Replacements in an antibody Fv against an Afipia monooxygenase

The starting design was an antibody Fv, modelled on a mostly helical face of the antibiotic biosynthesis monooxygenase from Afipia. Nothing was measured in a lab: the structures and the effect of every replacement were computed.

Target: MSYVLIIHAVKDYQAWKSIFDAASDMRKTAGEQSYHLLSEEHDSNKIVHFSSWSSLVKARSFFESEQLVEIRRQAGVEEPQFIYLQALEQRTL

Starting design: VH: DVQLKQSGSSLVQPSQSLSVTCTVSGFQSPLSRDHWVRQSPGKGLEWLGVINSDGDEKYNAAFISRLSITKDNSKSQVFFKMNSLQARDTAIYYCARGDFRLPSLDIMIYWGQGTSVTVSS VL: DIQVTQTPSSLSASLGGKVTITCKTSQDIYGFLAWYQHKPGKGPRLLIHYTSQLQPGIPSRFSGSGSGRDYSFSISNLEPEDIATYYCLQYDRGPTFGGGTKLEIK

A model of the two together, with the target as the first chain:
């Protein structure tokens, strides 16, 4: 099970969200399977995008592509961090 | 339905400029990338350049000194200009656009009808 | 700068036959390769993206495969409508077309 954790600020959430939603099919076709979209408790413009992917090779190639760098710039994304993760455990308590 | 309609000059004398306008309809997306591609008898398809929604451009290095791509979002128009044409620039020139349903906007799926350009003697 | 070498430049094949076209890239493109069909008087038509994913409405006799820097495209059960020039496109970094393959049917 492969996951990507993306943490970034946005200049304007509504403008960013419009682009994020428009690109949902693009991410699905690239290999994103599901996601949680979260914000910091006290900063609604600090966004966490936690997603599951079919492979980390696909995810790296997608998010690090020249196109996605440009899309993030146009969407007002600031200081993005990308963390590529392998699952260790998932349980319900 | 997405349509790209091209207009502009098709017969150009050597050393003059080519101007082509691409008008886009039926497309609703917050972002777009508008590509220009030509097809010549000797080289087939060649990617020439691209312009983003916000007007940022990138060009094929072989053409960068001669190309200008601009746009007017309010009219859904993209403008292609190429200077200093020679006989080797005789080709069909296309505008093209990607779609967010594909994993890259550089996968050109919507194409204009083409503008056949002949650079005479 | 990613260079794309497409071979062969031309093909002649019989109806019902099979042809294979290859594209090699100067760098790993991680499967970001598309195949187009181009006929006179029309814009190029996207057949396949991401190496092997057929577009809706494209017959299954068209196929693609490959990885890394080496990619292949095949047409089986050739039909008269397949007469066209075929191009690969790498779209990993600044899109680049292959040189094209002109297909004729004898």
């Amino acid at each position: 099970m492969s996951y990507v954790l993306i943490i970034h600020a946005v200049k304007d959430y509504q403008a960013w969200k419009s682009i994020f939603d428009a690109a949902s099919d693009m991410r699905k076709t690239a290999g994103e399977q599901s996601y949680h979209l979260l914000s910091e408790e006290h900063d609604s413009n600090k966004i966490v995008h936690f997603s599951s992917w079919s492979s980390l090779v696909k995810a790296r190639s997608f998010f690090e592509s020249e196109q996605l760098v440009e899309i993030r710039r146009q969407a007002g994304v600031e200081e993005p961090q990308f963390i590529y993760l392998q699952a260790l455990e998932q349980r319900t308590l | 339905d997405v349509q790209l309609k091209q207009s502009g000059s098709s017969l150009v004398q050597p050393s003059q400029s080519l101007s082509v306008t691409c008008t886009v309809s039926g497309f609703q997306s917050p972002l777009s990338r508008d590509h220009w591609v030509r097809q010549s008898p000797g080289k087939g398809l060649e990617w020439l350049g691209v312009i983003n929604s916000d007007g940022d451009e990138k060009y094929n290095a072989a053409f960068i000194s001669r190309l200008s791509i601009t746009k007017d979002n309010s009219k859904s128009q993209v403008f292609f200009k190429m200077n200093s044409l020679q006989a080797r620039d005789t080709a069909i020139y296309y505008c093209a656009r990607g779609d967010f349903r594909l994993p890259s906007l550089d996968i050109m799926i919507y194409w204009g009808q083409g503008t056949s350009v002949t650079v005479s003697s | 700068d990613i260079q794309v070498t497409q071979t062969p430049s031309s093909l002649s094949a019989s109806l019902g036959g099979k042809v294979t076209i290859t594209c090699k890239t100067s760098q790993d493109i991680y499967g970001f390769l598309a195949w187009y069909q181009h006929k006179p008087g029309k814009g190029p038509r996207l057949l396949i993206h991401y190496t092997s994913q057929l577009q809706p409405g494209i017959p299954s006799r068209f196929s693609g495969s490959g990885s890394g820097r080496d990619y292949s495209f095949s047409i089986s059960n050739l039909e008269p409508e397949d007469i066209a020039t075929y191009y690969c496109l790498q779209y990993d970094r600044g899109p680049t077309f292959g040189g094209g393959t002109k297909l004729e049917i004898k």

Numbering is sequential along each chain, and binder residues are marked VH or VL. At the start, VH Pro30 and Leu31 lay against target Ile19, while VH Phe100 and Leu105 covered target Met26. VH Asp54 and Asp56 formed salt bridges with target Arg73, close to the like charge of target Glu70. VL Phe32 rested on target Ser61, and VL Tyr50 on target Lys58.

1. With VH Asp54→Tyr/VH Leu105→Tyr, predicted binding fell far below that of the starting design, which remained the running best. The aspartate had paired with target Arg73, and the leucine had rested on target Met26. The mutant could not be placed reliably, so lost charge pairing and excess bulk were only possible causes.

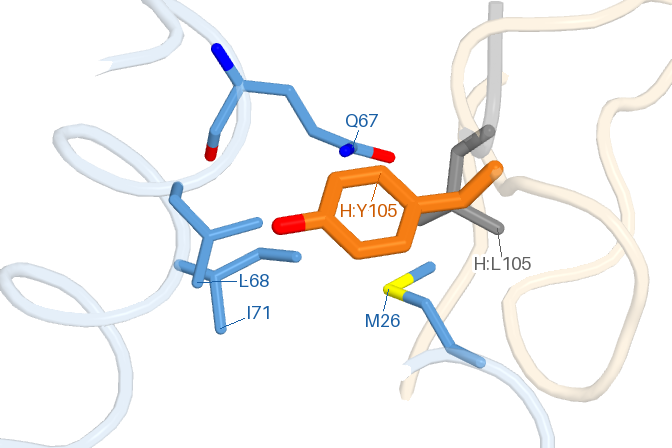
VH Leu105→Tyr is laid onto the earlier pose near target Met26 and Gln67, with the old side chain gray, the new one orange and target residues blue. The close-ups each come from a single predicted structure, whose polar contacts are dashed; the text counts only contacts that most of the models share.

2. The computed effect of VH Asn52→Tyr/VL Arg93→Lys on binding was favorable, and this mutant became the running best. The asparagine had hydrogen-bonded to target Glu70, whereas the tyrosine lay across target Glu70 and Gln74. VL position 93 only grazed target Glu66 with either side chain. The ring's broader surface may have helped, although it was not tested alone and VH Arg33 also gained contact with target Gln67.

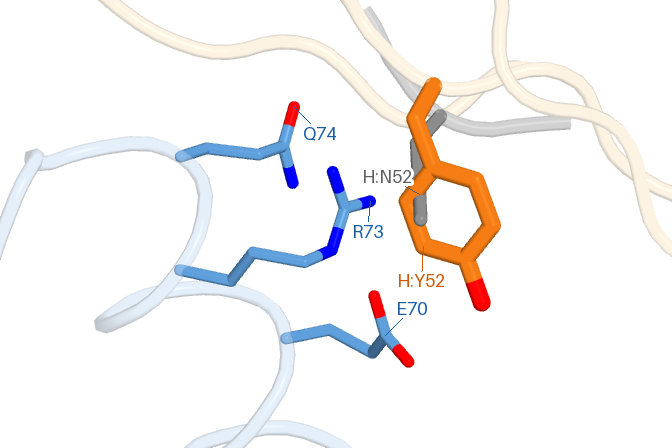
VH Asn52→Tyr is shown beside target Glu70, Arg73 and Gln74.

3. VH Ser53→Thr/VH Leu105→Met was predicted to disfavor complex formation strongly and was dropped. The serine's backbone had hydrogen-bonded to target Gln74, and the leucine had sat against target Met26 and Ile71. Both replacements were conservative, and no dependable pose emerged to explain the loss.

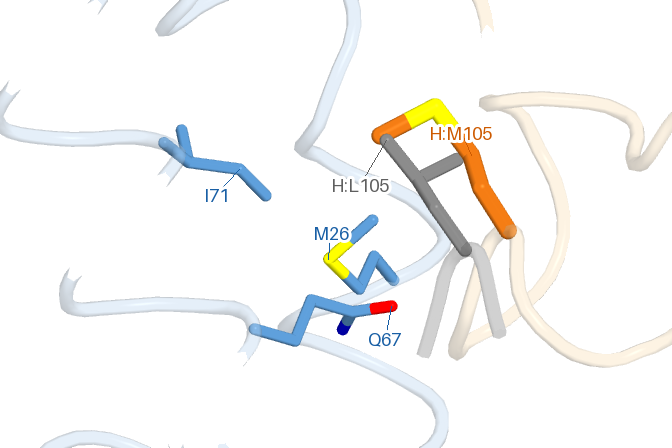
VH Leu105→Met is shown with target Met26, Gln67 and Ile71.

4. Introducing VH Pro30→Ile/VH Arg101→Leu sharply lowered predicted affinity. The proline had touched target Ser18, Ile19 and Ala22, while the arginine had lain on target Asp25 and bonded through its backbone to target Thr29. Leucine may have been a poor neighbor for the acidic aspartate, but the mutant's placement was too uncertain to tell.

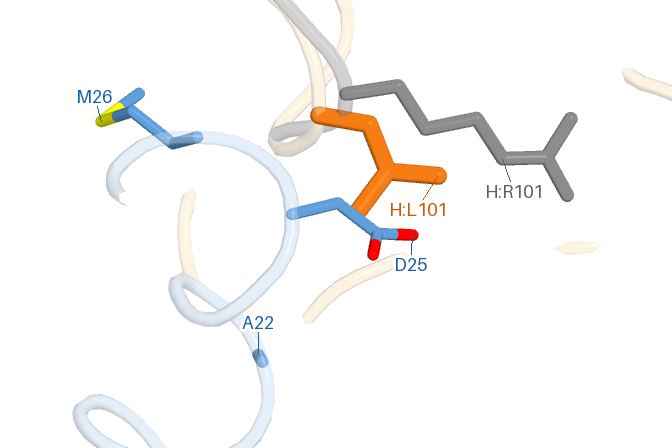
VH Arg101→Leu is laid onto the earlier pose near target Ala22, Asp25 and Met26.

5. After VH Phe100→Val/VH Arg101→Leu, modelled binding dropped far below the running best, with no trustworthy pose. The phenylalanine had covered target Ala22, Ala23 and Met26, a patch that valine might not span. The recurrence of VH Leu101 cast suspicion on it without isolating its effect.

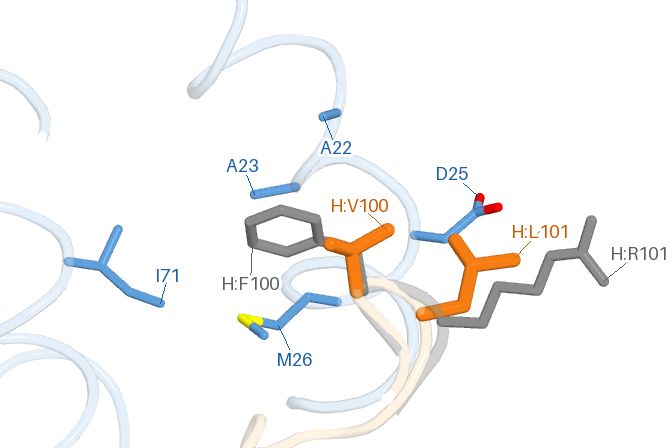
VH Phe100→Val/VH Arg101→Leu is laid onto the earlier pose near target Ala22, Asp25 and Met26.

6. For VH Arg33→Glu/VH Phe100→Leu, the predicted effect on binding was unfavorable. The arginine had hydrogen-bonded to the backbone of target Gln67, but glutamate found no lasting partner. The Fv shifted, taking VH position 100 from the patch around target Met26 to target Ile19, Ile71, Gln74 and Ala75. Either replacement could have caused the decline.

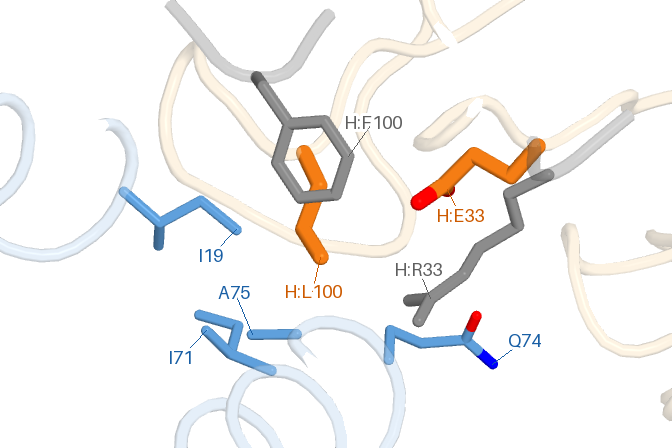
VH Arg33→Glu/VH Phe100→Leu is shown with target Ile19, Ile71 and Gln74, the old binder laid onto the new pose.

7. VH Asp106→Gly/VL Tyr30→Gly favored complex formation in the prediction, giving a new running best. The old side chains had only brushed target Gln67 and Ser61, respectively, and neither glycine made steady contact. The pose shifted: VH Pro30 left its patch, VH Phe100 reached target Ile19 and Gln74, and VH Tyr52 hydrogen-bonded to target Glu70. Trimming marginal side chains perhaps let the loops settle differently.

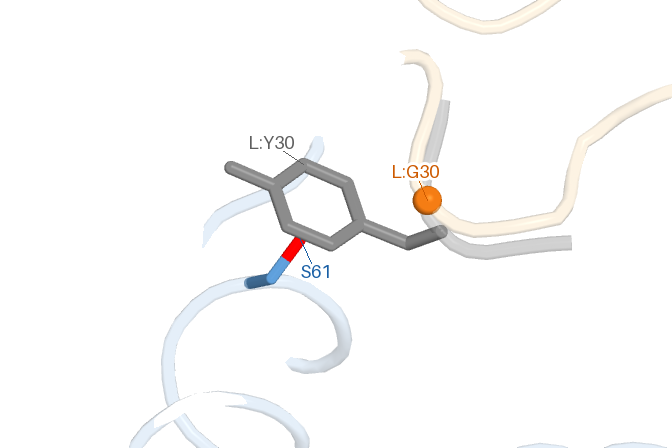
VL Tyr30→Gly is shown near target Ser61, the old binder laid onto the new pose.

8. Putting VH Leu31→Tyr/VH Ser32→Asp into the Fv greatly reduced its expected affinity. The leucine had met target Ala15 and Ile19, while the serine had no regular partner. A larger ring and a new charge might have suited that nonpolar patch poorly, though no reliable pose supported this reading.

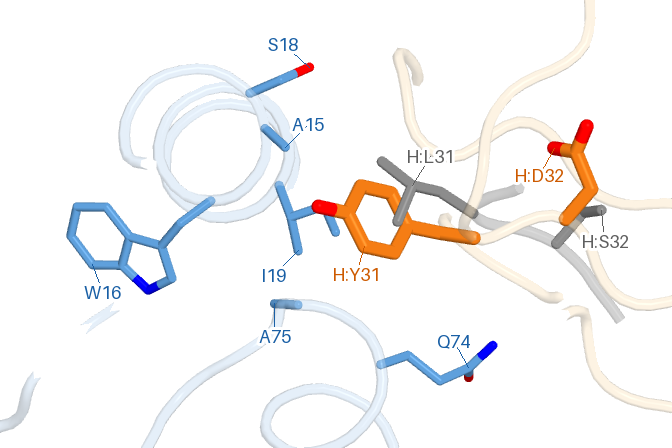
VH Leu31→Tyr/VH Ser32→Asp is shown with target Ala15, Ile19 and Gln74.

9. Following VH Phe100→Leu/VL Tyr91→Thr, predicted binding stayed about level, and the running best was retained. Leucine kept the phenylalanine's contacts with target Ile19 and Gln74 but not Ile71. Threonine gave up the tyrosine's packing and backbone hydrogen bond with target Gln67. New hydrogen bonds from VH Arg33 and Ser53 to target Gln74 may have compensated.

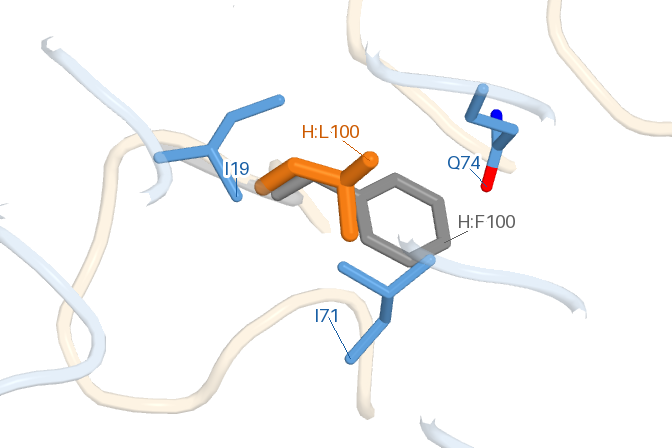
VH Phe100→Leu is shown beside target Ile19, Ile71 and Gln74.

10. The modelled effect of VL Gly31→Glu/VL Asp92→Tyr on binding was favorable, and the mutant took over as the running best. Where glycine had made no steady contact, glutamate formed a salt bridge with target Lys58. The aspartate had only skimmed the surface, but tyrosine lay on target Ser61, Glu64 and Ser65, its backbone bonded to that of target Glu66. Removing an acid from this acidic stretch plausibly helped too, though the replacements were not tested separately.

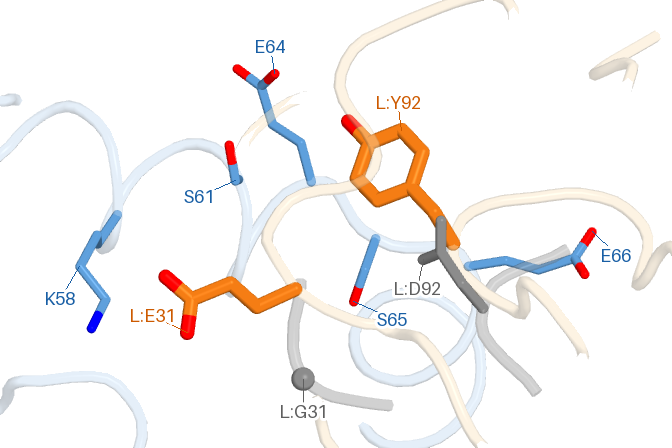
VL Gly31→Glu/VL Asp92→Tyr is shown with target Lys58, Ser61, Glu64, Ser65 and Glu66.

11. VH Phe100→Lys/VL Gln53→Asn was computed to disfavor complex formation heavily. The phenylalanine had packed against target Ile19 and Ile71, whereas lysine held no contact, probably because its charge suited those hydrocarbon side chains poorly. The glutamine had rested on target Thr29, which the shorter asparagine scarcely reached.

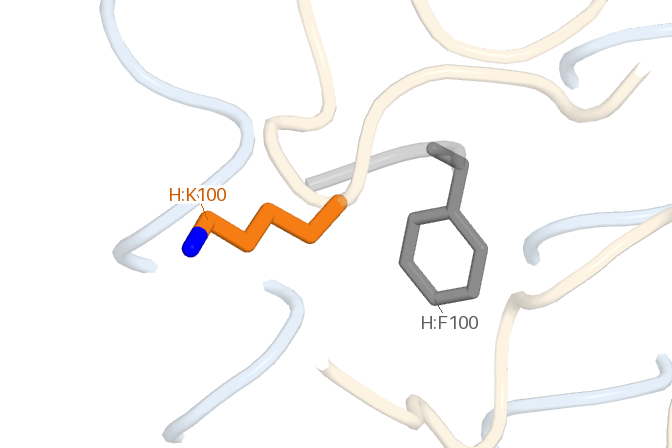
VH Phe100→Lys is shown with the old binder laid onto the new pose and no target residue near enough to draw.

12. Introducing VH Lys58→Asn/VL Tyr92→Leu lowered predicted affinity. Asparagine lost the lysine's salt bridge with target Glu66. Leucine kept the backbone bond to that residue and the contact with target Ser65, but missed target Ser61 and Glu64. Both the lost charge and the smaller surface could have contributed.

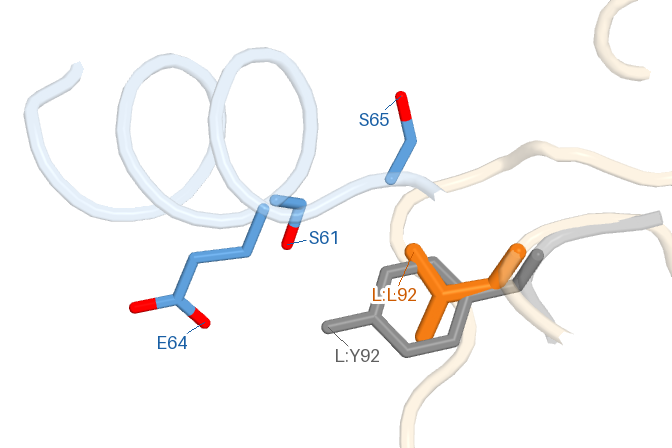
VL Tyr92→Leu is shown beside target Ser61, Glu64 and Ser65.

13. With VL Tyr50→Arg/VL Tyr91→Asn, computed binding moved steeply downward from the running best. VL Tyr50 had covered target Met26, Thr29 and Ala30, and arginine kept all but Ala30. Asparagine preserved the contacts with target Gln67 and added hydrogen bonding to it. These modest changes did not explain so large a loss.

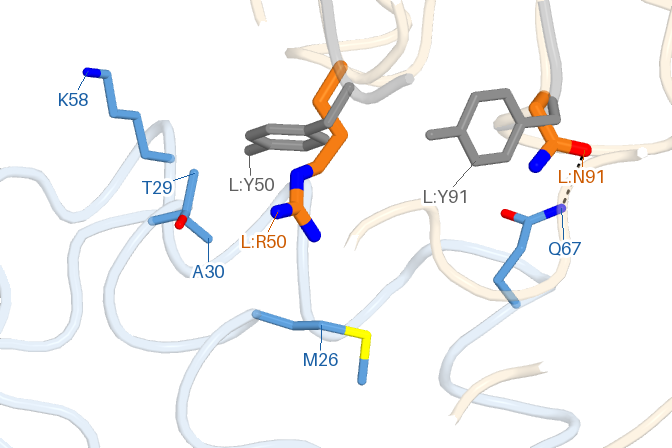
VL Tyr50→Arg/VL Tyr91→Asn is shown with target Met26, Thr29, Ala30, Lys58 and Gln67.

14. VH Leu105→Met/VL Tyr91→Val had essentially no predicted effect on binding and was not carried forward. Methionine kept the leucine's contact with target Met26 and also reached target Thr29. Valine lost the ring's packing on target Gln67 but retained the backbone bond. Methionine's tolerance here hinted that mutant 3 had suffered from VH Thr53 or from its different background.

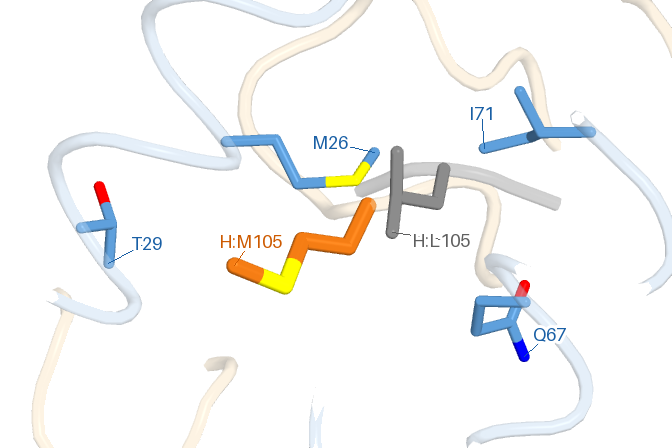
VH Leu105→Met is shown with target Met26, Thr29, Gln67 and Ile71.

15. VH Arg33→Glu/VL Tyr91→Leu was expected to disfavor complex formation. Glutamate lost the arginine's hydrogen bond to target Gln74, and leucine hardly met target Gln67, where the tyrosine had packed. Since mutants 9 and 14 had tolerated losing that ring, the glutamate was the likelier cause, perhaps through repulsion from target Glu70.

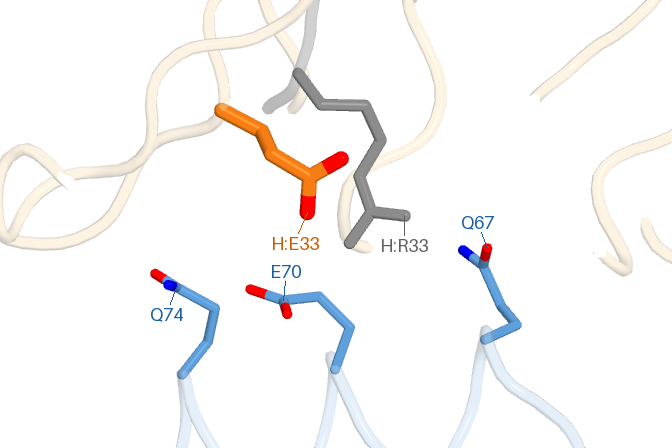
VH Arg33→Glu is shown near target Gln67, Glu70 and Gln74.

16. Bringing VH Tyr52→Val/VL Tyr92→Val into the Fv cut its predicted affinity severely. VH Val52 still touched target Glu70, as the tyrosine had. VL Val92 kept the backbone bond to target Glu66 but lost the packing on target Ser61, Glu64 and Ser65, suggesting that side-chain coverage mattered there. VH Arg33 also lost its bond to target Gln74.

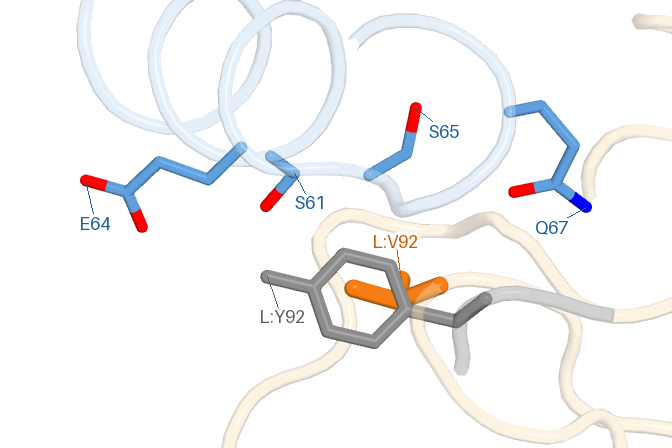
VL Tyr92→Val is shown beside target Ser61, Glu64, Ser65 and Gln67.

The best design overall was mutant 10, predicted to bind far better than the start, with a confidently modelled interface. It carried VH Asn52→Tyr/VH Asp106→Gly and VL Tyr30→Gly/VL Gly31→Glu/VL Asp92→Tyr/VL Arg93→Lys.

Final design: VH: DVQLKQSGSSLVQPSQSLSVTCTVSGFQSPLSRDHWVRQSPGKGLEWLGVIYSDGDEKYNAAFISRLSITKDNSKSQVFFKMNSLQARDTAIYYCARGDFRLPSLGIMIYWGQGTSVTVSS VL: DIQVTQTPSSLSASLGGKVTITCKTSQDIGEFLAWYQHKPGKGPRLLIHYTSQLQPGIPSRFSGSGSGRDYSFSISNLEPEDIATYYCLQYYKGPTFGGGTKLEIK

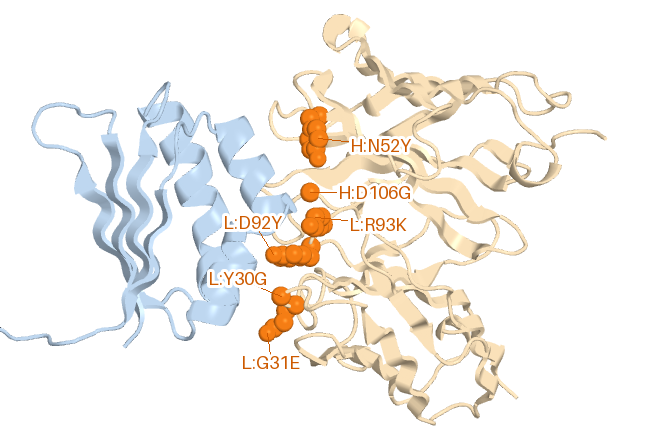
The whole final complex is shown with the target pale blue, the binder pale orange and side chains that differ from the start as orange spheres.

Because replacements always came in pairs, the preferences of single positions remained inferences. The predictions favored nonpolar side chains on the target's hydrophobic patches: VH Leu31 on target Ile19, phenylalanine or leucine at VH position 100 on the same residue, and leucine, or possibly methionine, at VH position 105 on target Met26. They favored tyrosines at VH position 52 against target Glu70, at VL position 50 over target Met26, Thr29 and Ala30, and at VL position 92 across target Ser61, Glu64 and Ser65. The favored polar pairings were VL Glu31 with target Lys58, VH Lys58 with target Glu66, VH Asp54 with target Arg73, and VH Arg33 with target Gln74. Glycine suited VH position 106 and VL position 30, and VL position 91 accepted threonine or valine.

The predictions argued against mutants with an acid at VH position 33, lysine at VH position 100, leucine at VH position 101, or a smaller aliphatic residue in place of VL Tyr92.